User: The target is a phosphoribosyltransferase domain-containing protein from Bacteroidota. Its sequence is: MSNNKSFAKVLERFRDIAFHEKFDMIVAIANGGIIPAAILNQRLNVNIHLLKINLRDAYQKPKYESPQLIAPIDFDFKGKSILLVEDRVKTGASLALACKLLEGAKLVKTFAVNGKADYALYDEDCFKFPWLL

The starting design, a 72-residue minibinder, is: DENYSSIEEAEIRETPEGFNFSVRPNKGDIDVKGLSRRLAKILIRALIAFYEILVKSESSIRKLEKVLAQLN

The two are predicted to dock like this:
Amino acid sequence: MSNNKSFAKVLERFRDIAFHEKFDMIVAIANGGIIPAAILNQRLNVNIHLLKINLRDAYQKPKYESPQLIAPIDFDFKGKSILLVEDRVKTGASLALACKLLEGAKLVKTFAVNGKADYALYDEDCFKFPWLL
Amino acid sequence: DENYSSIEEAEIRETPEGFNFSVRPNKGDIDVKGLSRRLAKILIRALIAFYEILVKSESSIRKLEKVLAQLN
Repeated sequence: MSNNKSFAKVLERFRDIAFHEKFDMIVAIANGGIIPAAILNQRLNVNIHLLKINLRDAYQKPKYESPQLIAPIDFDFKGKSILLVEDRVKTGASLALACKLLEGAKLVKTFAVNGKADYALYDEDCFKFPWLL
Repeated sequence: DENYSSIEEAEIRETPEGFNFSVRPNKGDIDVKGLSRRLAKILIRALIAFYEILVKSESSIRKLEKVLAQLN
């Protein structure tokens, strides 16, 4: 597996992607969504909030492959237009849970650096994020 | 090309729950709480790369480098 995406190429995709909505906030699925959300914040100039969703119970119990909310939601999302951000989408389960938890928002659109979402920079099998060591 | 705001202030603060990082551009803030030291470093380096590569804002880079140095 090789890293064929430079930081510059990935950042150009963040710069160039066209959003068709105006968002009130960015919601990042922690921890993977934090860095993409911070980059998007520089473009969108709206605050970042965290949804703390973890698959650790799945690792502790290998039969579980479902994400869980591991801390209470600590922000007011009712009636808000939200860009929901994750770094990698494989099954879509974390995005689906997050969208369910955000019921009552005016609008939720999804963003992935890599994977299927309403907005995606890439959809590749072997994608290595340039910000990981 | 959009006209990105320069960073006015950048701060990192250690708390019992982890590191709290904030940046204040002209509009909207980054305010992310409870980061591990490692994740805070990676986040700040990613933002430095953003300002170096896309915005080319030396003042913003210097503010972020100052914050990054506090984590070393």

What is the site like?

Reply: It is mostly helical. The target's Phe7, Leu11, Ile34, Ile35, Ala38 and Ile39 form a hydrophobic surface, with Trp131 and Leu132 alongside. Its Asn41, Gln42, Arg43, Asn45 and Asn47 supply polar groups. Every structure and binding outcome here comes from computation, not from experiment.

User: The first trial makes E2R/D29A/L39I/I53R in the binder. What happens?

Reply: Originally, Glu2 grazes target Arg43, Asp29 makes backbone hydrogen bonds to target Asn41 and Asn47, Leu39 meets target Asn31, and Ile53 lies against target Ala8 and Leu11. Predicted binding is weaker, so the start remains the baseline. The variant has no reliable placement. Arginine may suit the nonpolar patch poorly, but no mutation is isolated.

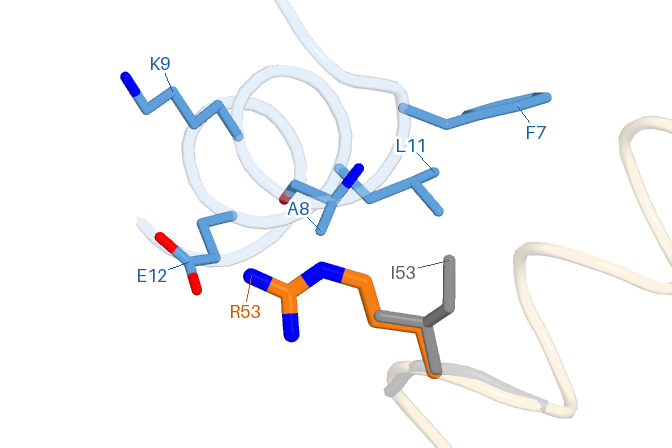
I53R, overlaid on the earlier pose near target Ala8 and Leu11, with the old side chain gray, the new one orange and target residues blue. Each close-up shows one of several predicted models, with close polar atoms joined by dashes; the text goes by what most predictions agree on, which may be fewer bonds.

User: What about L43V alone?

Reply: Leu43, in the binder's first helix, rests on target Ile35. The variant ranks worse, and its binding mode is uncertain. Valine is shorter and less favorable in a helix, and either property could matter.

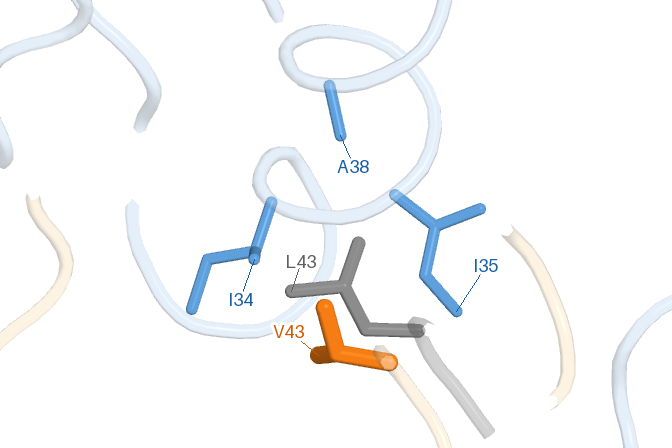
L43V beside target Ile34, Ile35 and Ala38.

User: And I30R?

Reply: Ile30, on the binder's third strand, sits against target Ala38, Asn41 and Ile48. Predicted affinity falls, and no dependable complex emerges. A long, charged side chain probably fits badly in this largely nonpolar spot.

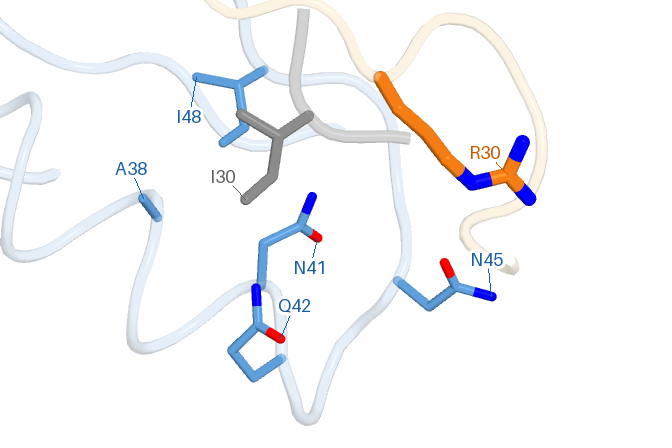
I30R near target Ala38, Asn41 and Ile48.

User: How does I42R fare?

Reply: Ile42, in the binder's first helix, contacts target Ile35 and Trp131. The result is a large predicted gain, and this becomes the baseline. Arg42 lies against target Leu132 instead. Its long stem may cover nonpolar surface while its charged tip stays in water.

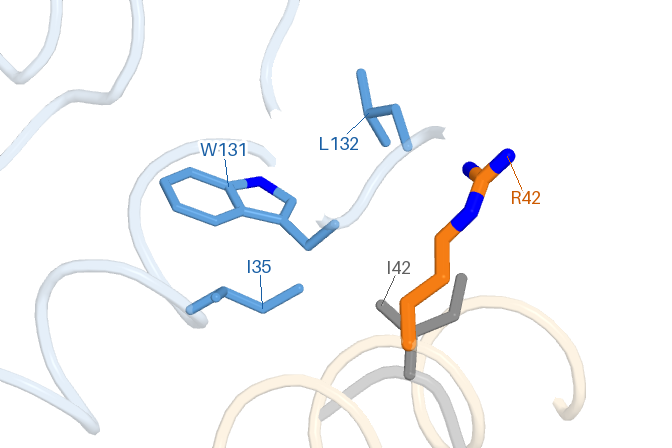
I42R with target Ile35, Trp131 and Leu132.

User: What does D1S/E2I/N26P/R42Q do to that baseline?

Reply: Binder Asp1 and Glu2 brush target Arg43 and Arg15 respectively, binder Asn26 has no lasting partner, and Arg42 meets target Leu132. Predicted binding is about the same, so the baseline stays. Ser1 loses contact, Ile2 rests on target Arg15 and Arg43, Pro26 grazes target Asn45, and Gln42 skims target Ile35, Trp131 and Leu132. Position 42 may not need a positive charge, although the other mutations could mask a loss.

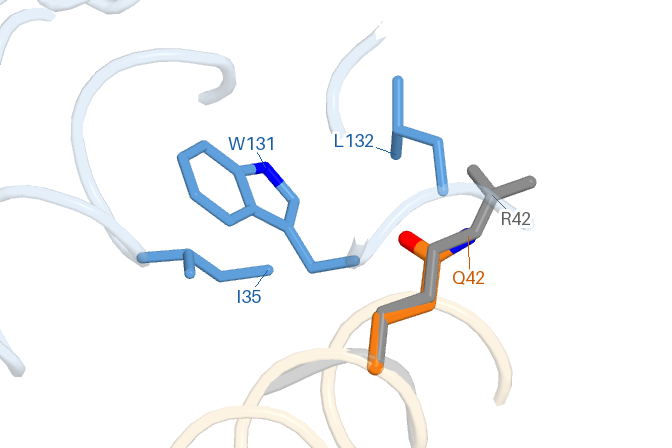
R42Q beside target Ile35, Trp131 and Leu132.

User: What happens with V32I?

Reply: Val32, on the binder's third strand, touches target Ile34. Predicted affinity rises, and the mutation joins the baseline. Ile32 keeps that partner, and binder Leu35 now reaches it too. The extra methyl group plausibly tightens the local hydrophobic packing.

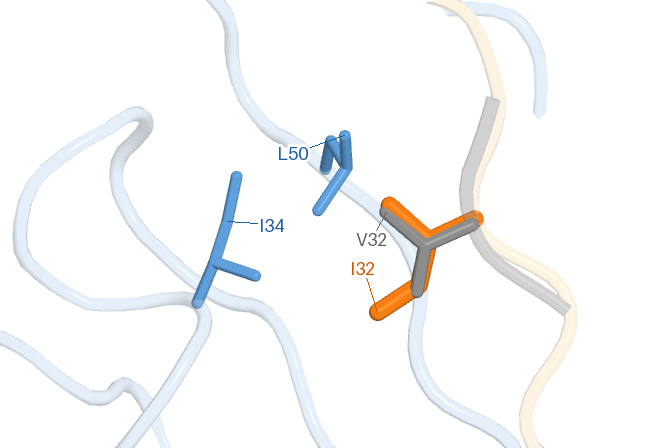
V32I near target Ile34 and Leu50.

User: How about E2P/N26P/G28N/D29P?

Reply: All lie in binder loops. Glu2 and Asn26 have no stable contacts in this baseline, Gly28 skims target Asn41, Asn45 and Asn47, and Asp29 makes a backbone hydrogen bond to target Asn41. Predicted binding is stronger, and all four carry forward.

Pro2 meets target Arg43, Pro26 rests on target Asn41 and Asn45, and Pro29 only brushes target Asn41 and Asn47. Asn28 hydrogen-bonds through its backbone to target Asn41 and Asn45, also bonds to the latter's backbone and side chain, and nestles against target Asn45, Val46 and Asn47. Binder Lys27 gains a backbone bond to target Asn45. The prolines may stiffen the loop around this network, but the credit belongs to the whole set.

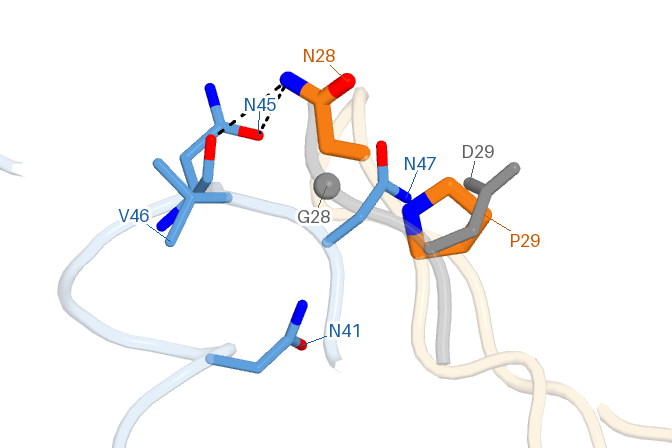
G28N/D29P with target Asn41, Asn45, Val46 and Asn47.

User: What is the effect of L54F?

Reply: Leu54, in the binder's first helix, lies against target Leu11 and Arg15. The variant ranks far worse. Phe54 keeps both partners and adds target Glu12. Despite some new contacts elsewhere, binder Phe50 loses target Ile39, Pro26 loses target Asn41, and Asn28 loses a hydrogen bond to target Asn45. The bulky ring may shift the binder out of register.

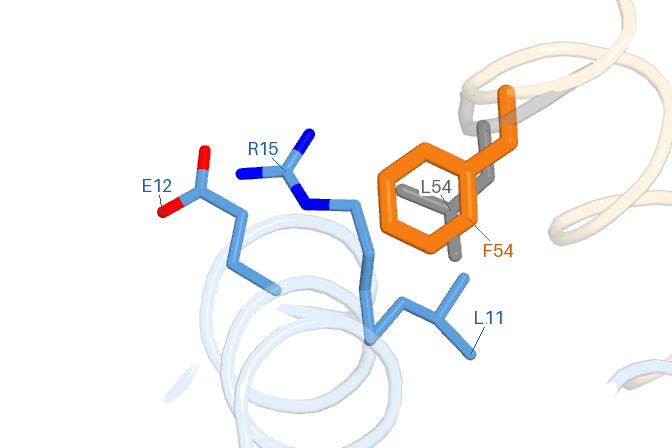
L54F beside target Leu11, Glu12 and Arg15.

User: And P2I/L39S/R42E/Y51K?

Reply: Binder Pro2, Leu39 and Arg42 touch target Arg43, Asn31 and Leu132 respectively, while Tyr51 hydrogen-bonds to target Gln42. The predicted loss is large, with no trustworthy pose to inspect. Reversing the charge at 42 or removing the tyrosine could contribute, but the effects cannot be separated.

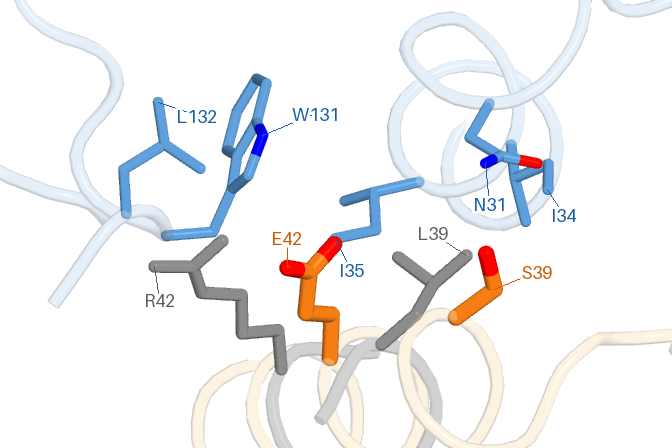
L39S/R42E near target Asn31, Ile35 and Leu132.

User: What comes of Y4D/P29F/E58K/Q70R?

Reply: Tyr4 rests on target Gln42 and Arg43, and Pro29 grazes target Asn41 and Asn47. Glu58 and Gln70, in the binder's second helix, make no lasting contact. This set is predicted to be damaging. Asp4 loses both partners, and Lys58 and Arg70 gain none. Phe29 makes a backbone bond to target Asn41, but binder Asn28 loses its own and Pro26 disengages. Losing the tyrosine's packing and disturbing the loop are both plausible causes.

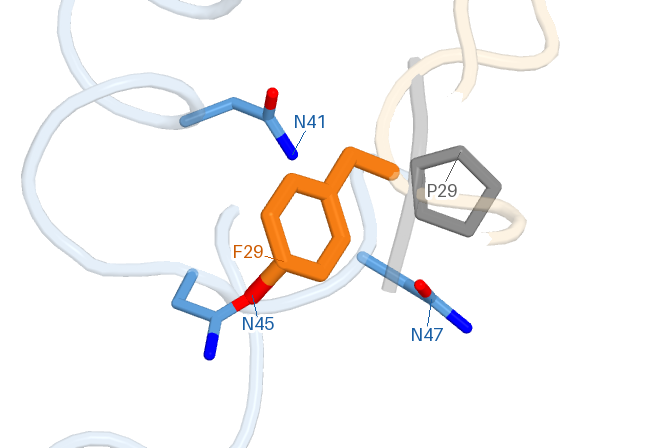
P29F with target Asn41, Asn45 and Asn47.

User: How does N20D/P25Y/L39I/A49E compare?

Reply: Binder Asn20 has no stable partner, Pro25 brushes target Gln42, Leu39 meets target Asn31, and Ala49 touches target Phe7. Predicted binding is weaker. Tyr25 hydrogen-bonds to target Gln42, Ile39 and Glu49 keep the old partners, and Asp20 stays free. However, binder Pro26 and Lys27 lose their hold around target Asn45, which may outweigh the new bond.

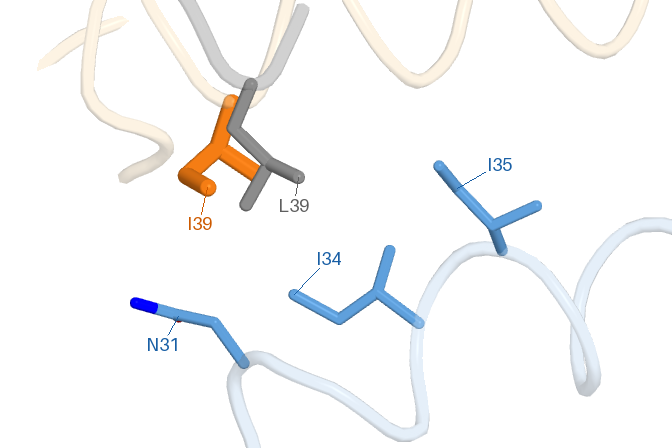
L39I near target Asn31, Ile34 and Ile35.

User: What about N28H/P29H/I30N/R42Y?

Reply: Asn28 carries the hydrogen bonds around target Asn45, Pro29 skims target Asn41 and Asn47, Ile30 contacts target Ala38 and Asn41, and Arg42 meets target Leu132. The combination ranks worse. His28 merely leans on target Asn45, His29 grazes target Asn47, Asn30 trades its packing for a hydrogen bond to target Asn41, and Tyr42 retains target Leu132. The lost loop network and nonpolar packing are likely contributors, though neither is tested alone here.

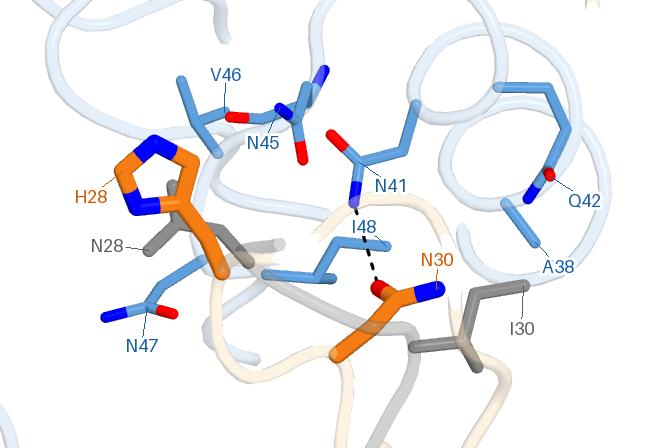
N28H/I30N with target Ala38, Asn41, Asn45 and Asn47.

User: What does L43K do?

Reply: In the baseline, binder Leu43 still rests on target Ile35. Predicted affinity falls sharply, and the binder cannot be placed reliably. Lysine would probably bury a charge against hydrophobic surface with nothing to compensate it.

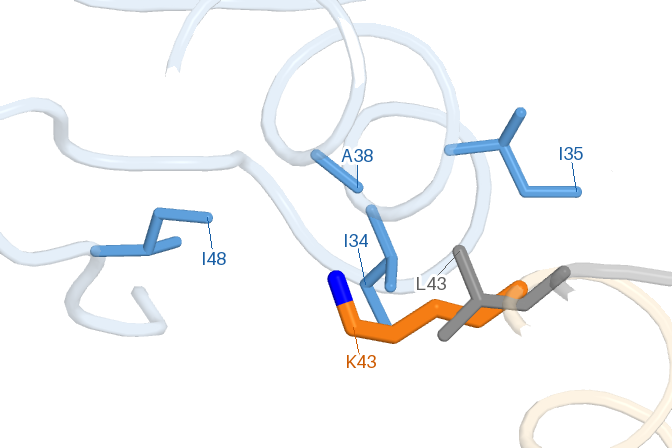
L43K near target Ile34, Ile35, Ala38 and Ile48.

User: And L39A?

Reply: Leu39, in the binder's first helix, touches target Asn31. The mutation is predicted to be tolerated, ranking about level, and the baseline is kept. Ala39 has no lasting contact, while binder Ala46 picks up target Ile35 and binder Asp1 comes near the like-charged target Asp16. The leucine's contact seems to contribute little.

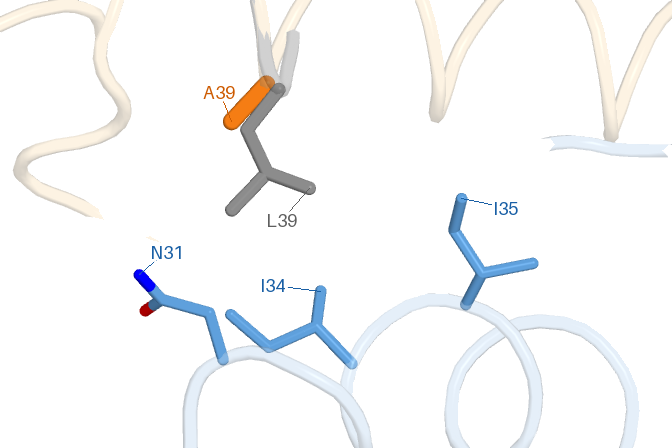
L39A beside target Asn31, Ile34 and Ile35.

User: How does L43M fare?

Reply: This again replaces the binder leucine lying on target Ile35. The outcome is a predicted loss. Met43 reaches target Ala38 as well as Ile35, and other contacts appear, but binder Asn28 loses a hydrogen bond to target Asn45. Taken with valine and lysine, this suggests that leucine's shape matters as well as its hydrophobicity.

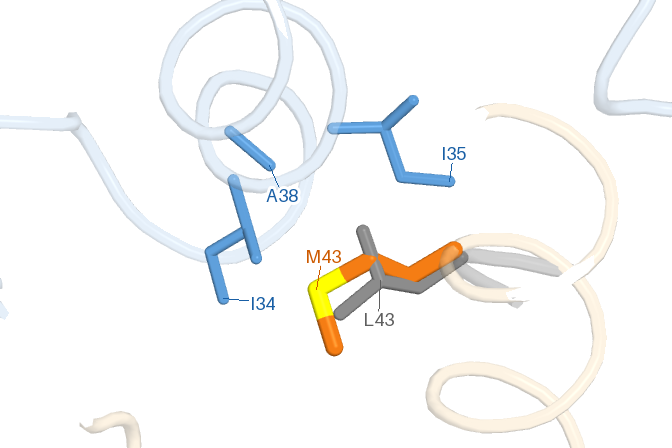
L43M with target Ile34, Ile35 and Ala38.

User: What happens with A46M?

Reply: Ala46, in the binder's first helix, contacts target Phe7. The variant ranks worse. Met46 spreads across target Phe7, Leu11, Ile35, Ile39 and Trp131, yet binder Asn28 again loses a bond to target Asn45. Added bulk may alter how the helix sits, so more contacts need not mean a better fit.

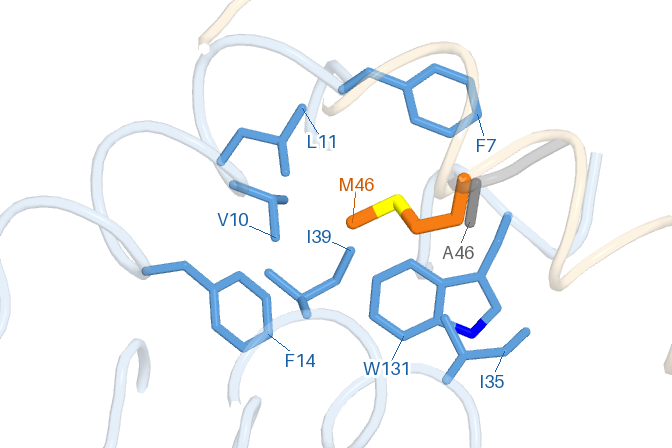
A46M among target Phe7, Leu11, Ile35, Ile39 and Trp131.

User: And R42K?

Reply: Binder Arg42 lies against target Leu132. Predicted binding is essentially unchanged, and arginine stays. Lys42 makes the same contact, consistent with a preference for a long side chain with a polar tip.

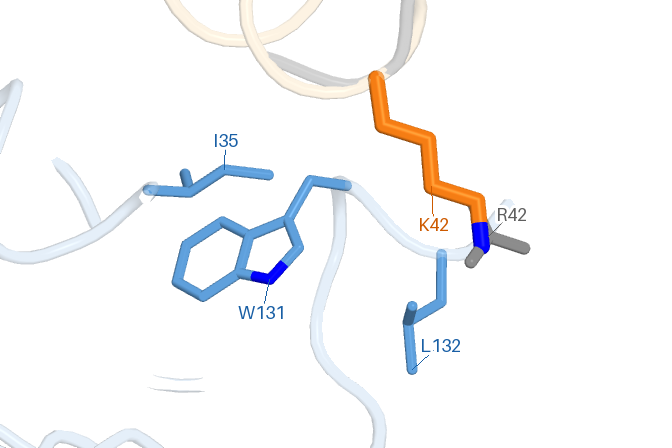
R42K beside target Ile35, Trp131 and Leu132.

User: Which design ranks best overall?

Reply: The baseline carrying E2P/N26P/G28N/D29P/V32I/I42R ranks far better than the start and has a confidently predicted interface. Its sequence is: DPNYSSIEEAEIRETPEGFNFSVRPPKNPIDIKGLSRRLAKRLIRALIAFYEILVKSESSIRKLEKVLAQLN

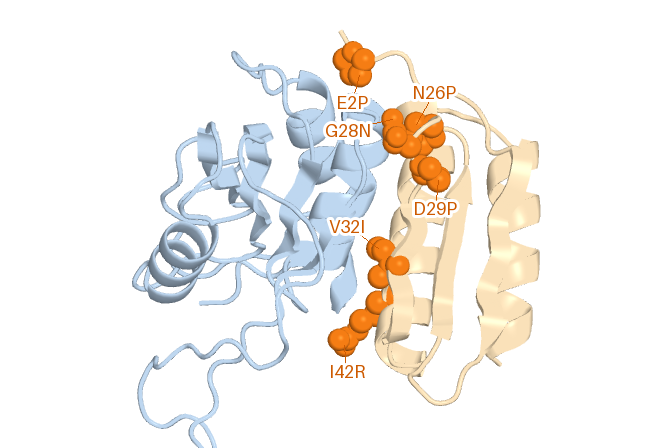
The whole final complex, with the target pale blue, the binder pale orange and side chains that differ from the start as orange spheres.

User: What does this target want from a binder?

Reply: The predictions favor a closely fitted hydrophobic face. On the binder's first helix, that means leucine at 43 against target Ile35, a small alanine at 46 against target Phe7, and leucine at 54 against target Leu11 and Arg15. On its third strand, isoleucines at 30 and 32 cover target Ala38 and Ile34. Binder Ala49, Phe50 and Ile53 extend the hydrophobic face, while Tyr4 and Tyr51 engage target Gln42, though none of these is tested alone.

Around that face, the predictions favor arginine or lysine at binder position 42, beside target Leu132, and a proline-flanked loop whose Asn28 hydrogen-bonds to target Asn41 and Asn45. Binder position 39 tolerates alanine. They disfavor positive charge at 30 or 43, valine or methionine at 43, and extra bulk at 46 or 54, where added contacts come with a weakened loop network.